# Exploring a minibinder against DNA polymerase III subunit chi

The starting design is a 65-residue, three-helix minibinder that rests mainly on its second helix. Its target is DNA polymerase III subunit chi from Acidihalobacter.

Target sequence: MNEATATRVDFYLLPTAEPLARLQFACKLADKALASGRRLHVLTGDRSECEMLGRLLWTYGDISFRPHAITDAGNTDYPITLGCTADSLTGGSALLNLAPDVPDHYALFDQIAEIVDENPDIKIRGREHYRLYRSYGCDLQHHALGQTS

Starting binder: QLSEDDEEYLISLLNSLKQAQQQGSSDEEIERLISKFKFAIIFFADDEEKMREWYRRLREVLRRR

Modelled complex:
Amino acid sequence: MNEATATRVDFYLLPTAEPLARLQFACKLADKALASGRRLHVLTGDRSECEMLGRLLWTYGDISFRPHAITDAGNTDYPITLGCTADSLTGGSALLNLAPDVPDHYALFDQIAEIVDENPDIKIRGREHYRLYRSYGCDLQHHALGQTS
Amino acid sequence: QLSEDDEEYLISLLNSLKQAQQQGSSDEEIERLISKFKFAIIFFADDEEKMREWYRRLREVLRRR
Repeated sequence: MNEATATRVDFYLLPTAEPLARLQFACKLADKALASGRRLHVLTGDRSECEMLGRLLWTYGDISFRPHAITDAGNTDYPITLGCTADSLTGGSALLNLAPDVPDHYALFDQIAEIVDENPDIKIRGREHYRLYRSYGCDLQHHALGQTS
Repeated sequence: QLSEDDEEYLISLLNSLKQAQQQGSSDEEIERLISKFKFAIIFFADDEEKMREWYRRLREVLRRR
């Protein structure tokens, strides 16, 4: 039996409120996972967001047709999976949480990414997520993109 | 929206920074604590006055007088 290691959580702060910025950054994180051979599950807040991200994974940036599958369980051979149902999470990958809540099954993942932007609702929920992960004893890392000092 | 828990967190980071300085911890560890503290201020503080108060406290710790 391995001792439980704390889940690492990386918070990415985007200095913009542009409507697609979080999803476009999610594509960049998917690129990073593909390049490193790391599996990534993306949990979105609803079906509309899931479908939008699916379209962006096909088309956005220099890498088109990123191999992915839409499944709430994340249980496929595809390196990137997308879903909008937290109850079906099984682990076995990194998690990118775009949903409004921290999933109850967060501890199944050794690595979680959170993307927060300047949209007020996203920022408020991002703070709540940070507090929750902190209370859970997670290993919190931060990436303040475009910030001075 | 600095909660009581948020403020306790900020204080704990300042204390860790003071301890790291006193123990002669590596420059990397000291910078990590400073970075985490600055991030927490920016991420949690809703208003500029609160941000300035916490930055003042950070500067006092860094002066080490």

All structures and binding effects here are model predictions, and experiments might show something different.

On the binder's helix 2, F39, F43 and F44 cover a surface that runs from the target's strand residues F11, L13 and H142 to its helical R127, Y130 and R131. The binder's S35 hydrogen-bonds to target H142, and its Y9 lies against target Y130 and R134. Binder D6 and D46 form salt bridges with target R131 and R127, respectively.

## 1. Position 35

Problem: How does the binder respond to S to L at position 35?

Solution: The variant scores below the starting design. Serine in helix 2 hydrogen-bonds to target H142, which a leucine side chain cannot do. The variant has no reliable pose, so the cause is uncertain.

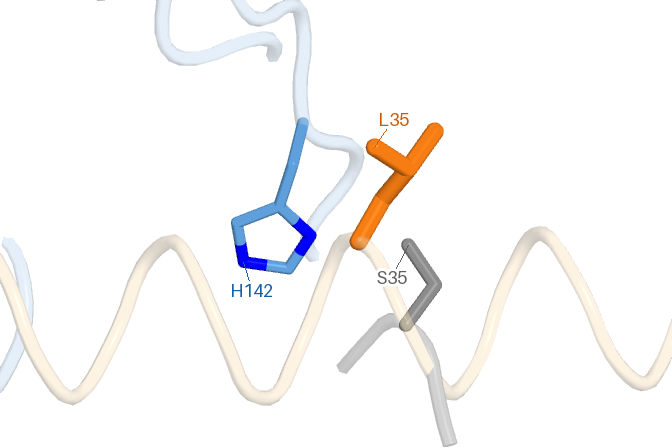
S to L at position 35 beside target H142, with the old side chain gray, the new one orange and the target blue. Each close-up shows one of several predicted models, with close polar atoms joined by dashes; the text follows the consensus of the predictions, so the two can differ.

## 2. Position 40

Problem: What comes of A to V at position 40?

Solution: It is predicted to improve binding greatly and becomes the running best. Alanine in helix 2 makes no lasting contact, whereas valine reaches target Y130. Its extra methyl groups probably fill space beside the ring, outweighing the loss of binder Y9's contacts with that same tyrosine.

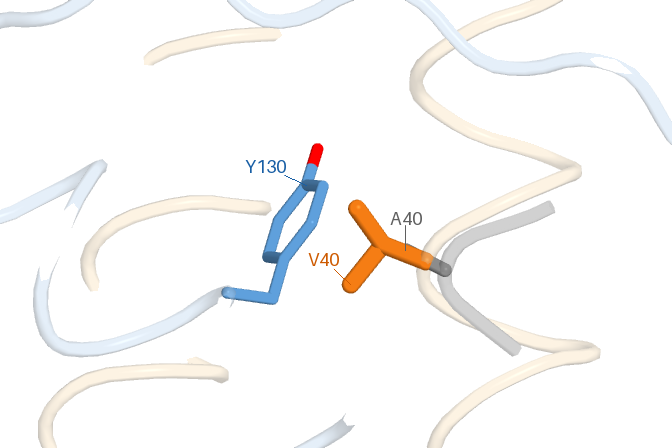
A to V at position 40, with target Y130.

## 3. Positions 37, 43, 45 and 55

Problem: What happens with F to A at position 37, F to L at 43, A to V at 45 and Y to F at 55?

Solution: The variant scores above the running best, and all four changes carry forward. Only position 43 touches the target: leucine keeps L13, R127 and Y130 but gives up V116 and G126.

Elsewhere, binder Y9 regains target Y130 and binder K36 settles against target H142, while binder Q1, D6 and S35 each lose a polar contact. No single change can take the credit.

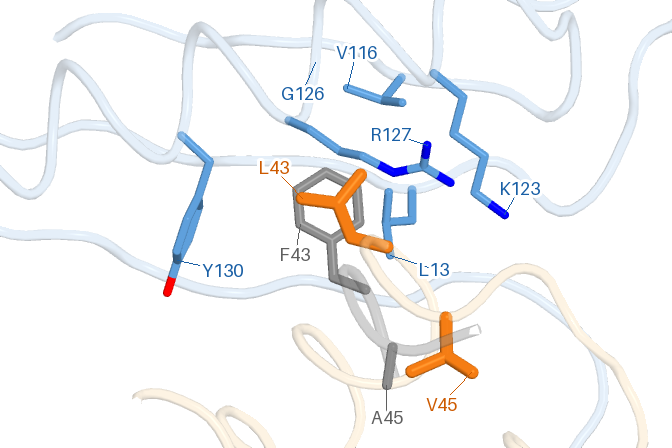
F to L at position 43 and A to V at 45, with target L13, V116, R127 and Y130.

## 4. Positions 1, 6, 39 and 43

Problem: Consider Q to F at position 1, D to A at 6, F to M at 39 and L to W at 43. What follows?

Solution: The set is predicted to impair binding severely. It removes the side chains that bond to target R127 and R131 from positions 1 and 6, and reshapes two central hydrophobic residues. Tryptophan may crowd the site, but there is no dependable pose to check.

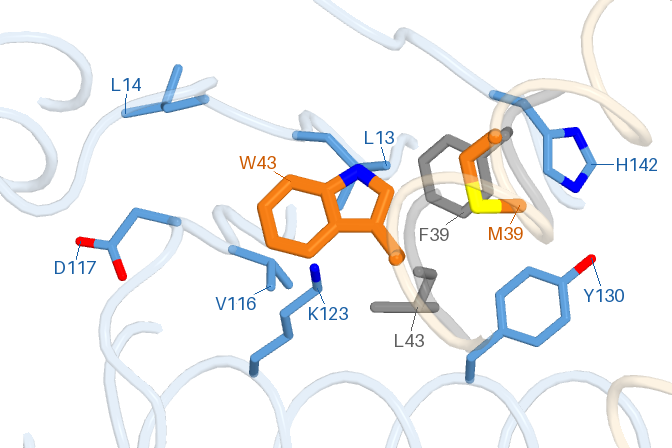
L to W at position 43 and F to M at 39, laid onto the earlier pose near target L13, V116, Y130 and H142.

## 5. Position 39

Problem: How does F to W at position 39 fare?

Solution: It scores below the running best. Tryptophan retains phenylalanine's partners, target F11, L13, Y130, H142 and H143, and adds A144 and a hydrogen bond to the H143 backbone. However, binder L43 loses target L13, suggesting that the larger ring disturbs neighboring packing.

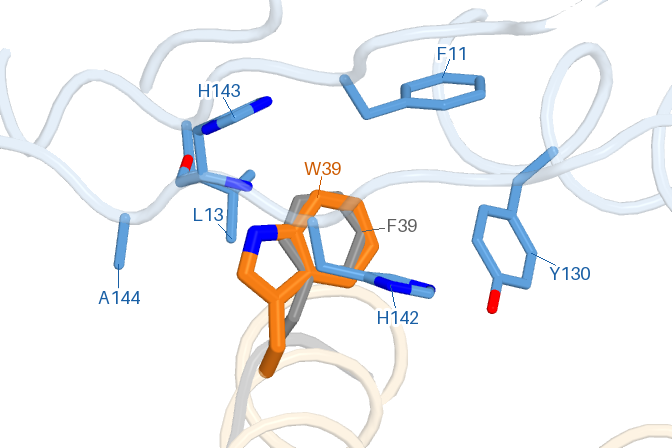
F to W at position 39, among target F11, L13, Y130, H142, H143 and A144.

## 6. Positions 9, 39, 42 and 44

Problem: What about Y to N at position 9, F to Y at 39, I to L at 42 and F to Y at 44?

Solution: The variant scores far below the running best. All four original residues pack against the target, three of them on Y130. Shortening one and adding hydroxyls to two may make that surface too polar, though no trustworthy pose emerges.

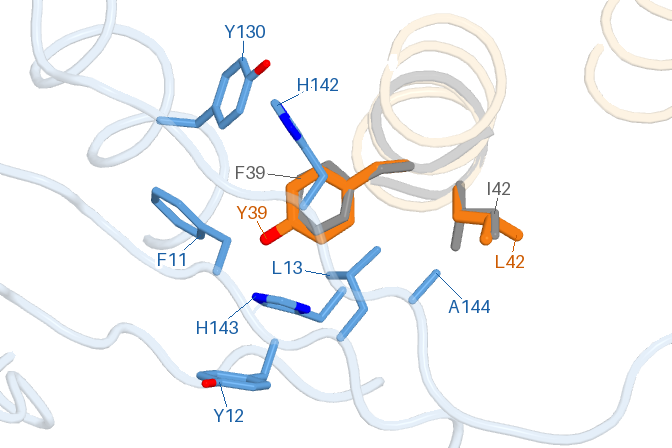
F to Y at position 39 and I to L at 42, overlaid on the earlier pose with target F11, L13, Y130 and H142.

## 7. Position 46

Problem: Does D to N at position 46 matter?

Solution: It is predicted to impair binding. The loop aspartate forms a salt bridge with target R127, while asparagine only grazes R127 and K123. The two side chains are similar in size, so the missing charge is the likely cause.

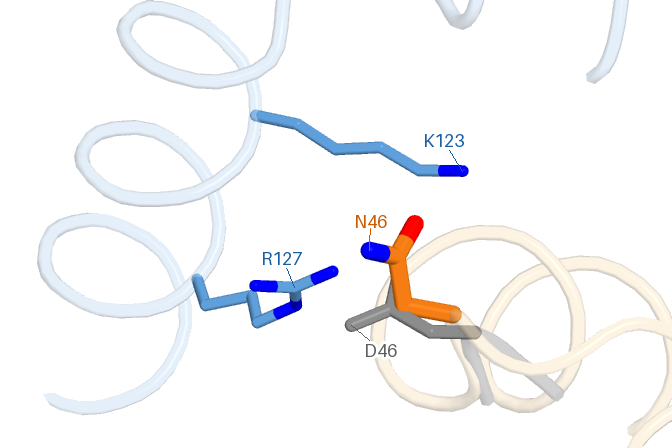
D to N at position 46, near target K123 and R127.

## 8. Positions 9, 36, 39 and 44

Problem: What results from Y to L at position 9, K to D at 36, F to W at 39 and F to M at 44?

Solution: Predicted binding is greatly impaired. Binder L9 keeps target R134 but loses Y130, while binder D36 adds a hydrogen bond to target H142. Binder M44 keeps phenylalanine's partners without its flat ring. W39, already unfavorable alone, probably accounts for part of the drop.

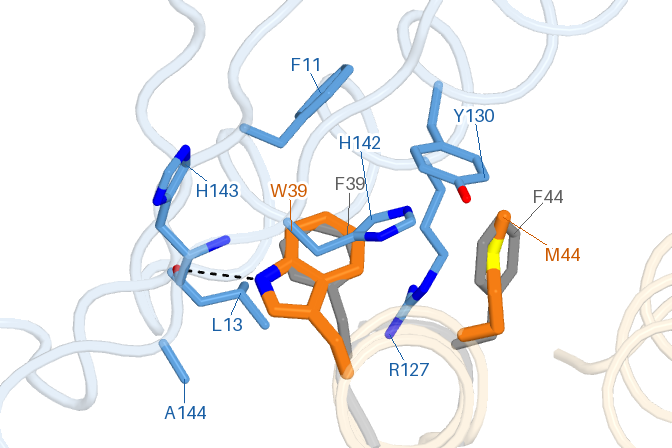
F to W at position 39 and F to M at 44, with target L13, R127, Y130 and H142.

## 9. Position 62

Problem: What does L to M at position 62 do?

Solution: The variant scores level with the running best, so leucine stays. Neither hydrophobic side chain has a steady hold on the target from this spot in helix 3.

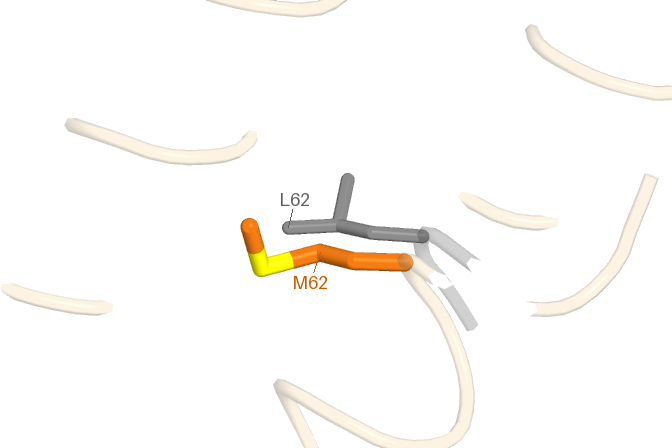
L to M at position 62, with no target residue close enough to draw.

## 10. Position 9

Problem: Where does Y to Q at position 9 leave the design?

Solution: It scores below the running best. Tyrosine in helix 1 packs against target Y130 and R134 and hydrogen-bonds to Y130. Glutamine touches and bonds to R134 alone, which apparently cannot replace a ring spanning both.

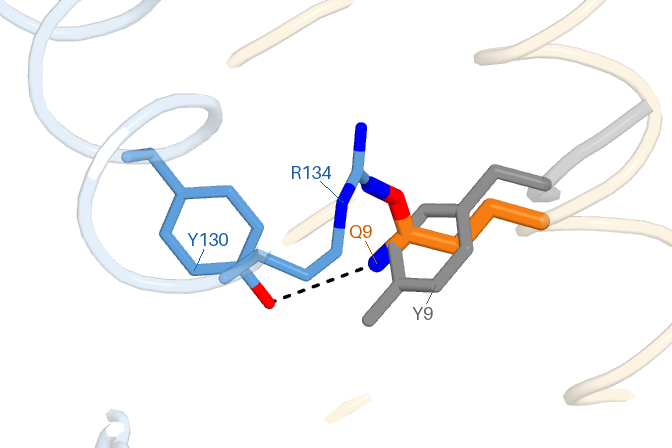
Y to Q at position 9, beside target Y130 and R134.

## 11. Positions 36, 39, 43 and 44

Problem: What is the effect of K to S at position 36, F to Q at 39, L to A at 43 and F to D at 44?

Solution: The variant scores far below the running best, with no credible pose. Small or polar residues replace much of helix 2's packing face, probably leaving too little to cover target F11, L13 and Y130.

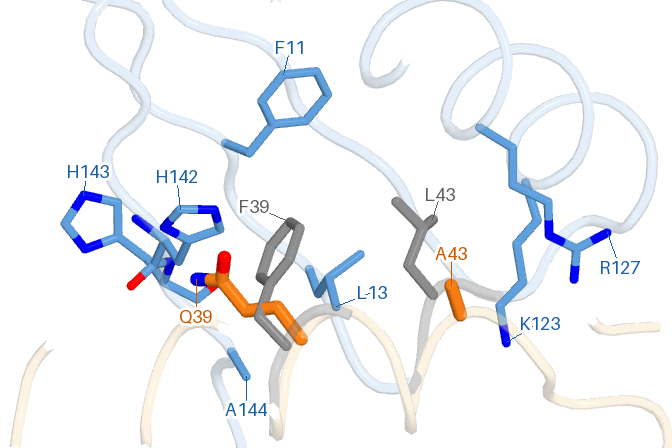
F to Q at position 39 and L to A at 43, placed on the earlier pose near target F11, L13, R127 and H142.

## 12. Position 51

Problem: How does M to K at position 51 compare?

Solution: It is predicted to improve binding and joins the running best. Methionine in helix 3 has no lasting target contact, and lysine brings a positive charge near target K123. Like charges normally repel, so the contacts do not explain this gain.

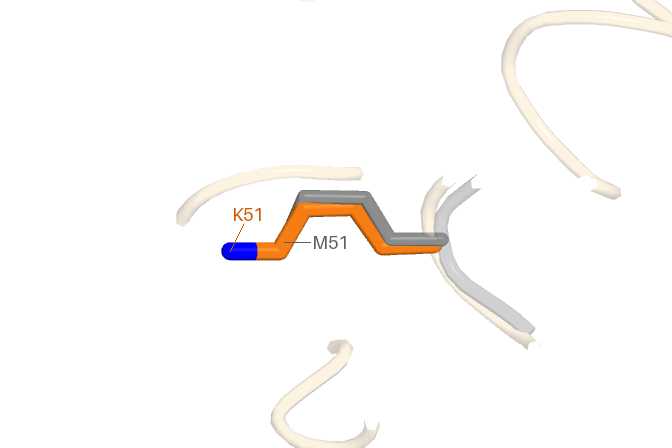
M to K at position 51, with no target residue near enough to show.

## 13. Position 42

Problem: What follows from I to L at position 42?

Solution: Predicted binding is essentially unchanged, and isoleucine stays. Both isomers touch target L13 and Q147 and form a backbone hydrogen bond with target K123. Binder F39 gains target A144 while binder L43 loses target L13, shifts that may offset each other.

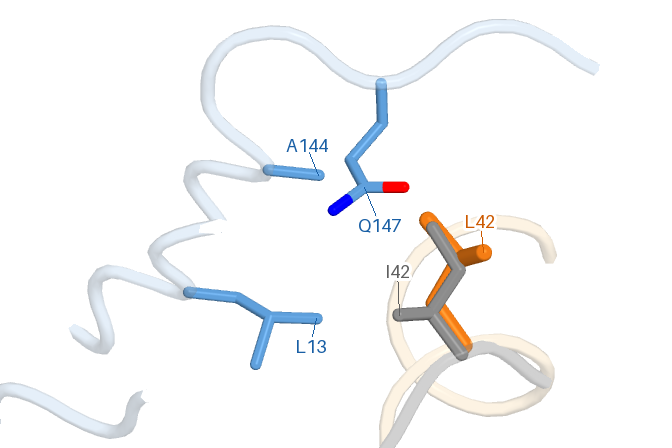
I to L at position 42, with target L13, A144 and Q147.

## 14. Position 33

Problem: And L to Q at position 33?

Solution: It scores about the same as the running best and is not kept. Although it lies in helix 2, neither residue here engages the target steadily.

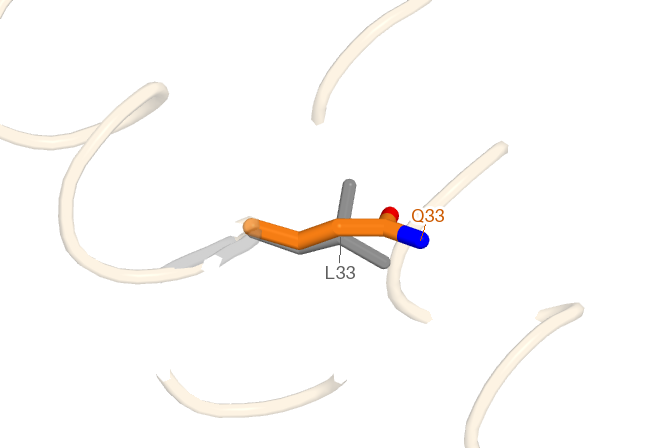
L to Q at position 33, with no target residue in drawing range.

## 15. Positions 38, 39, 44 and 59

Problem: What comes of K to R at position 38, F to H at 39, F to Y at 44 and R to K at 59?

Solution: Together they are predicted to impair binding sharply. Binder H39 gains target A144 but loses F11 and Y130, and binder Y44 trades packing on target R131 for a hydrogen bond to R134. Position 38 only brushes the target and 59 has no steady contact, so the more polar rings are the likelier culprits.

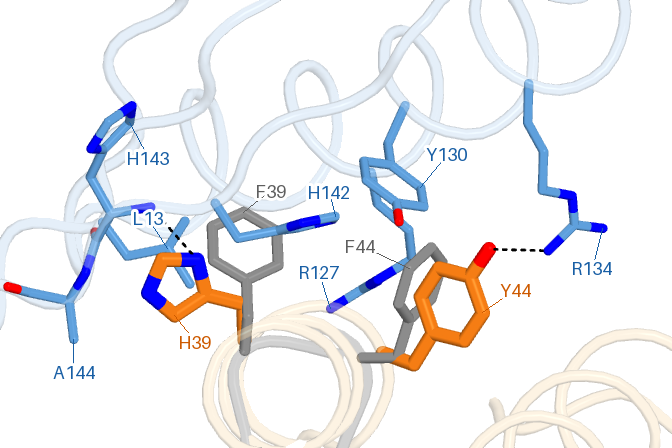
F to H at position 39 and F to Y at 44, with target L13, R127, Y130, R134 and H142.

## 16. Position 25

Problem: Does S to A at position 25 make a difference?

Solution: Predicted binding hardly moves, and serine remains. This loop position makes no regular target contact with or without its hydroxyl.

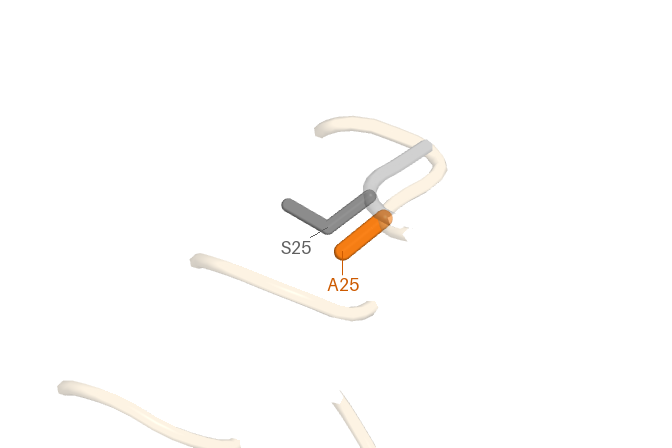
S to A at position 25, with no target residue close enough to appear.

## 17. Position 46

Problem: How does D to L at position 46 turn out?

Solution: It scores below the running best. Leucine lies against target R127 but cannot form aspartate's salt bridge. As with asparagine, losing the negative charge appears costly.

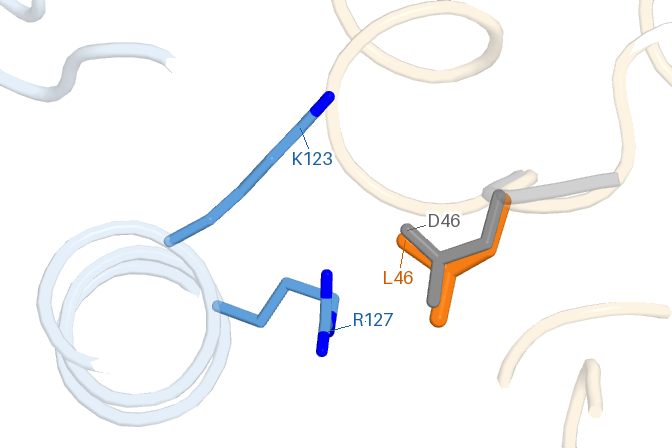
D to L at position 46, beside target K123 and R127.

## 18. Positions 36, 39, 42 and 43

Problem: What happens with K to Q at position 36, F to V at 39, I to Y at 42 and L to F at 43?

Solution: The variant scores far below the running best. Binder Q36 moves from target H142 to L140, V39 retains only target Y130 and H142, and Y42 only target L13. Binder F43 reaches target F11 and V116 but stops packing on R127 and Y130.

Binder D6 gains a salt bridge to target R134, while Y9 loses its hydrogen bond to target Y130. Thinner central packing plausibly contributes, though no change is isolated.

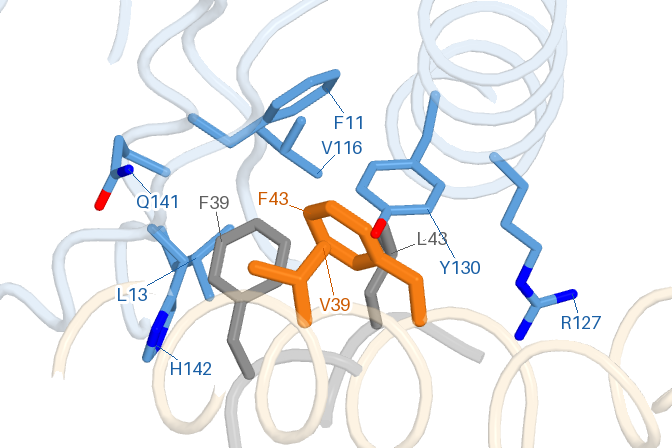
L to F at position 43 and F to V at 39, among target F11, L13, V116, Y130 and H142.

## What this target wants from a binder

The overall best is variant 12, which scores far above the start and has a confidently predicted interface. It carries A37, V40, L43, V45, K51 and F55.

Final binder: QLSEDDEEYLISLLNSLKQAQQQGSSDEEIERLISKAKFVIILFVDDEEKKREWFRRLREVLRRR

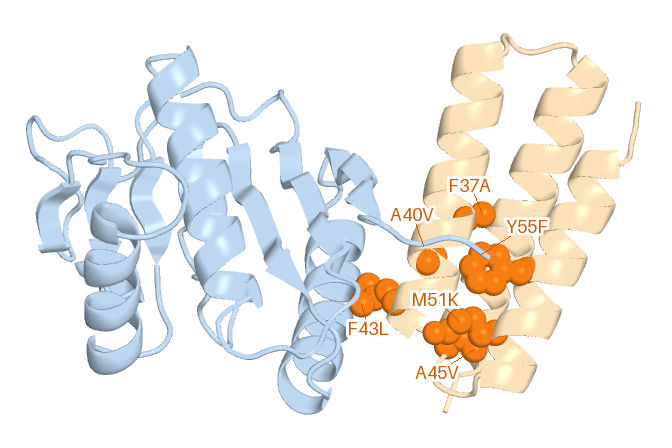
The final complex, with the target pale blue, the binder pale orange and side chains that differ from the start as orange spheres.

The predictions favor a closely fitted hydrophobic face on helix 2. Binder F39 spans target F11, L13, Y130 and H142, while V40, the clearest single gain, adds packing on target Y130. Isoleucine or leucine suits position 42. L43 and F44 complete the face against target R127 and Y130, though neither is tested alone.

Around that face, the predictions favor tyrosine at 9 and a negative charge at 46, opposite target R127. Binder D6 and K36 also touch the target, but their individual worth is unknown. Lysine is preferred to methionine at 51 for unclear reasons, and the changes tried at 25, 33 and 62 matter little.

The predictions argue against leucine at 35, tryptophan at 39, glutamine at 9, neutral residues at 46 and making several central residues smaller or more polar at once. On this surface, an extra hydrogen bond does not appear to make up for disturbed packing.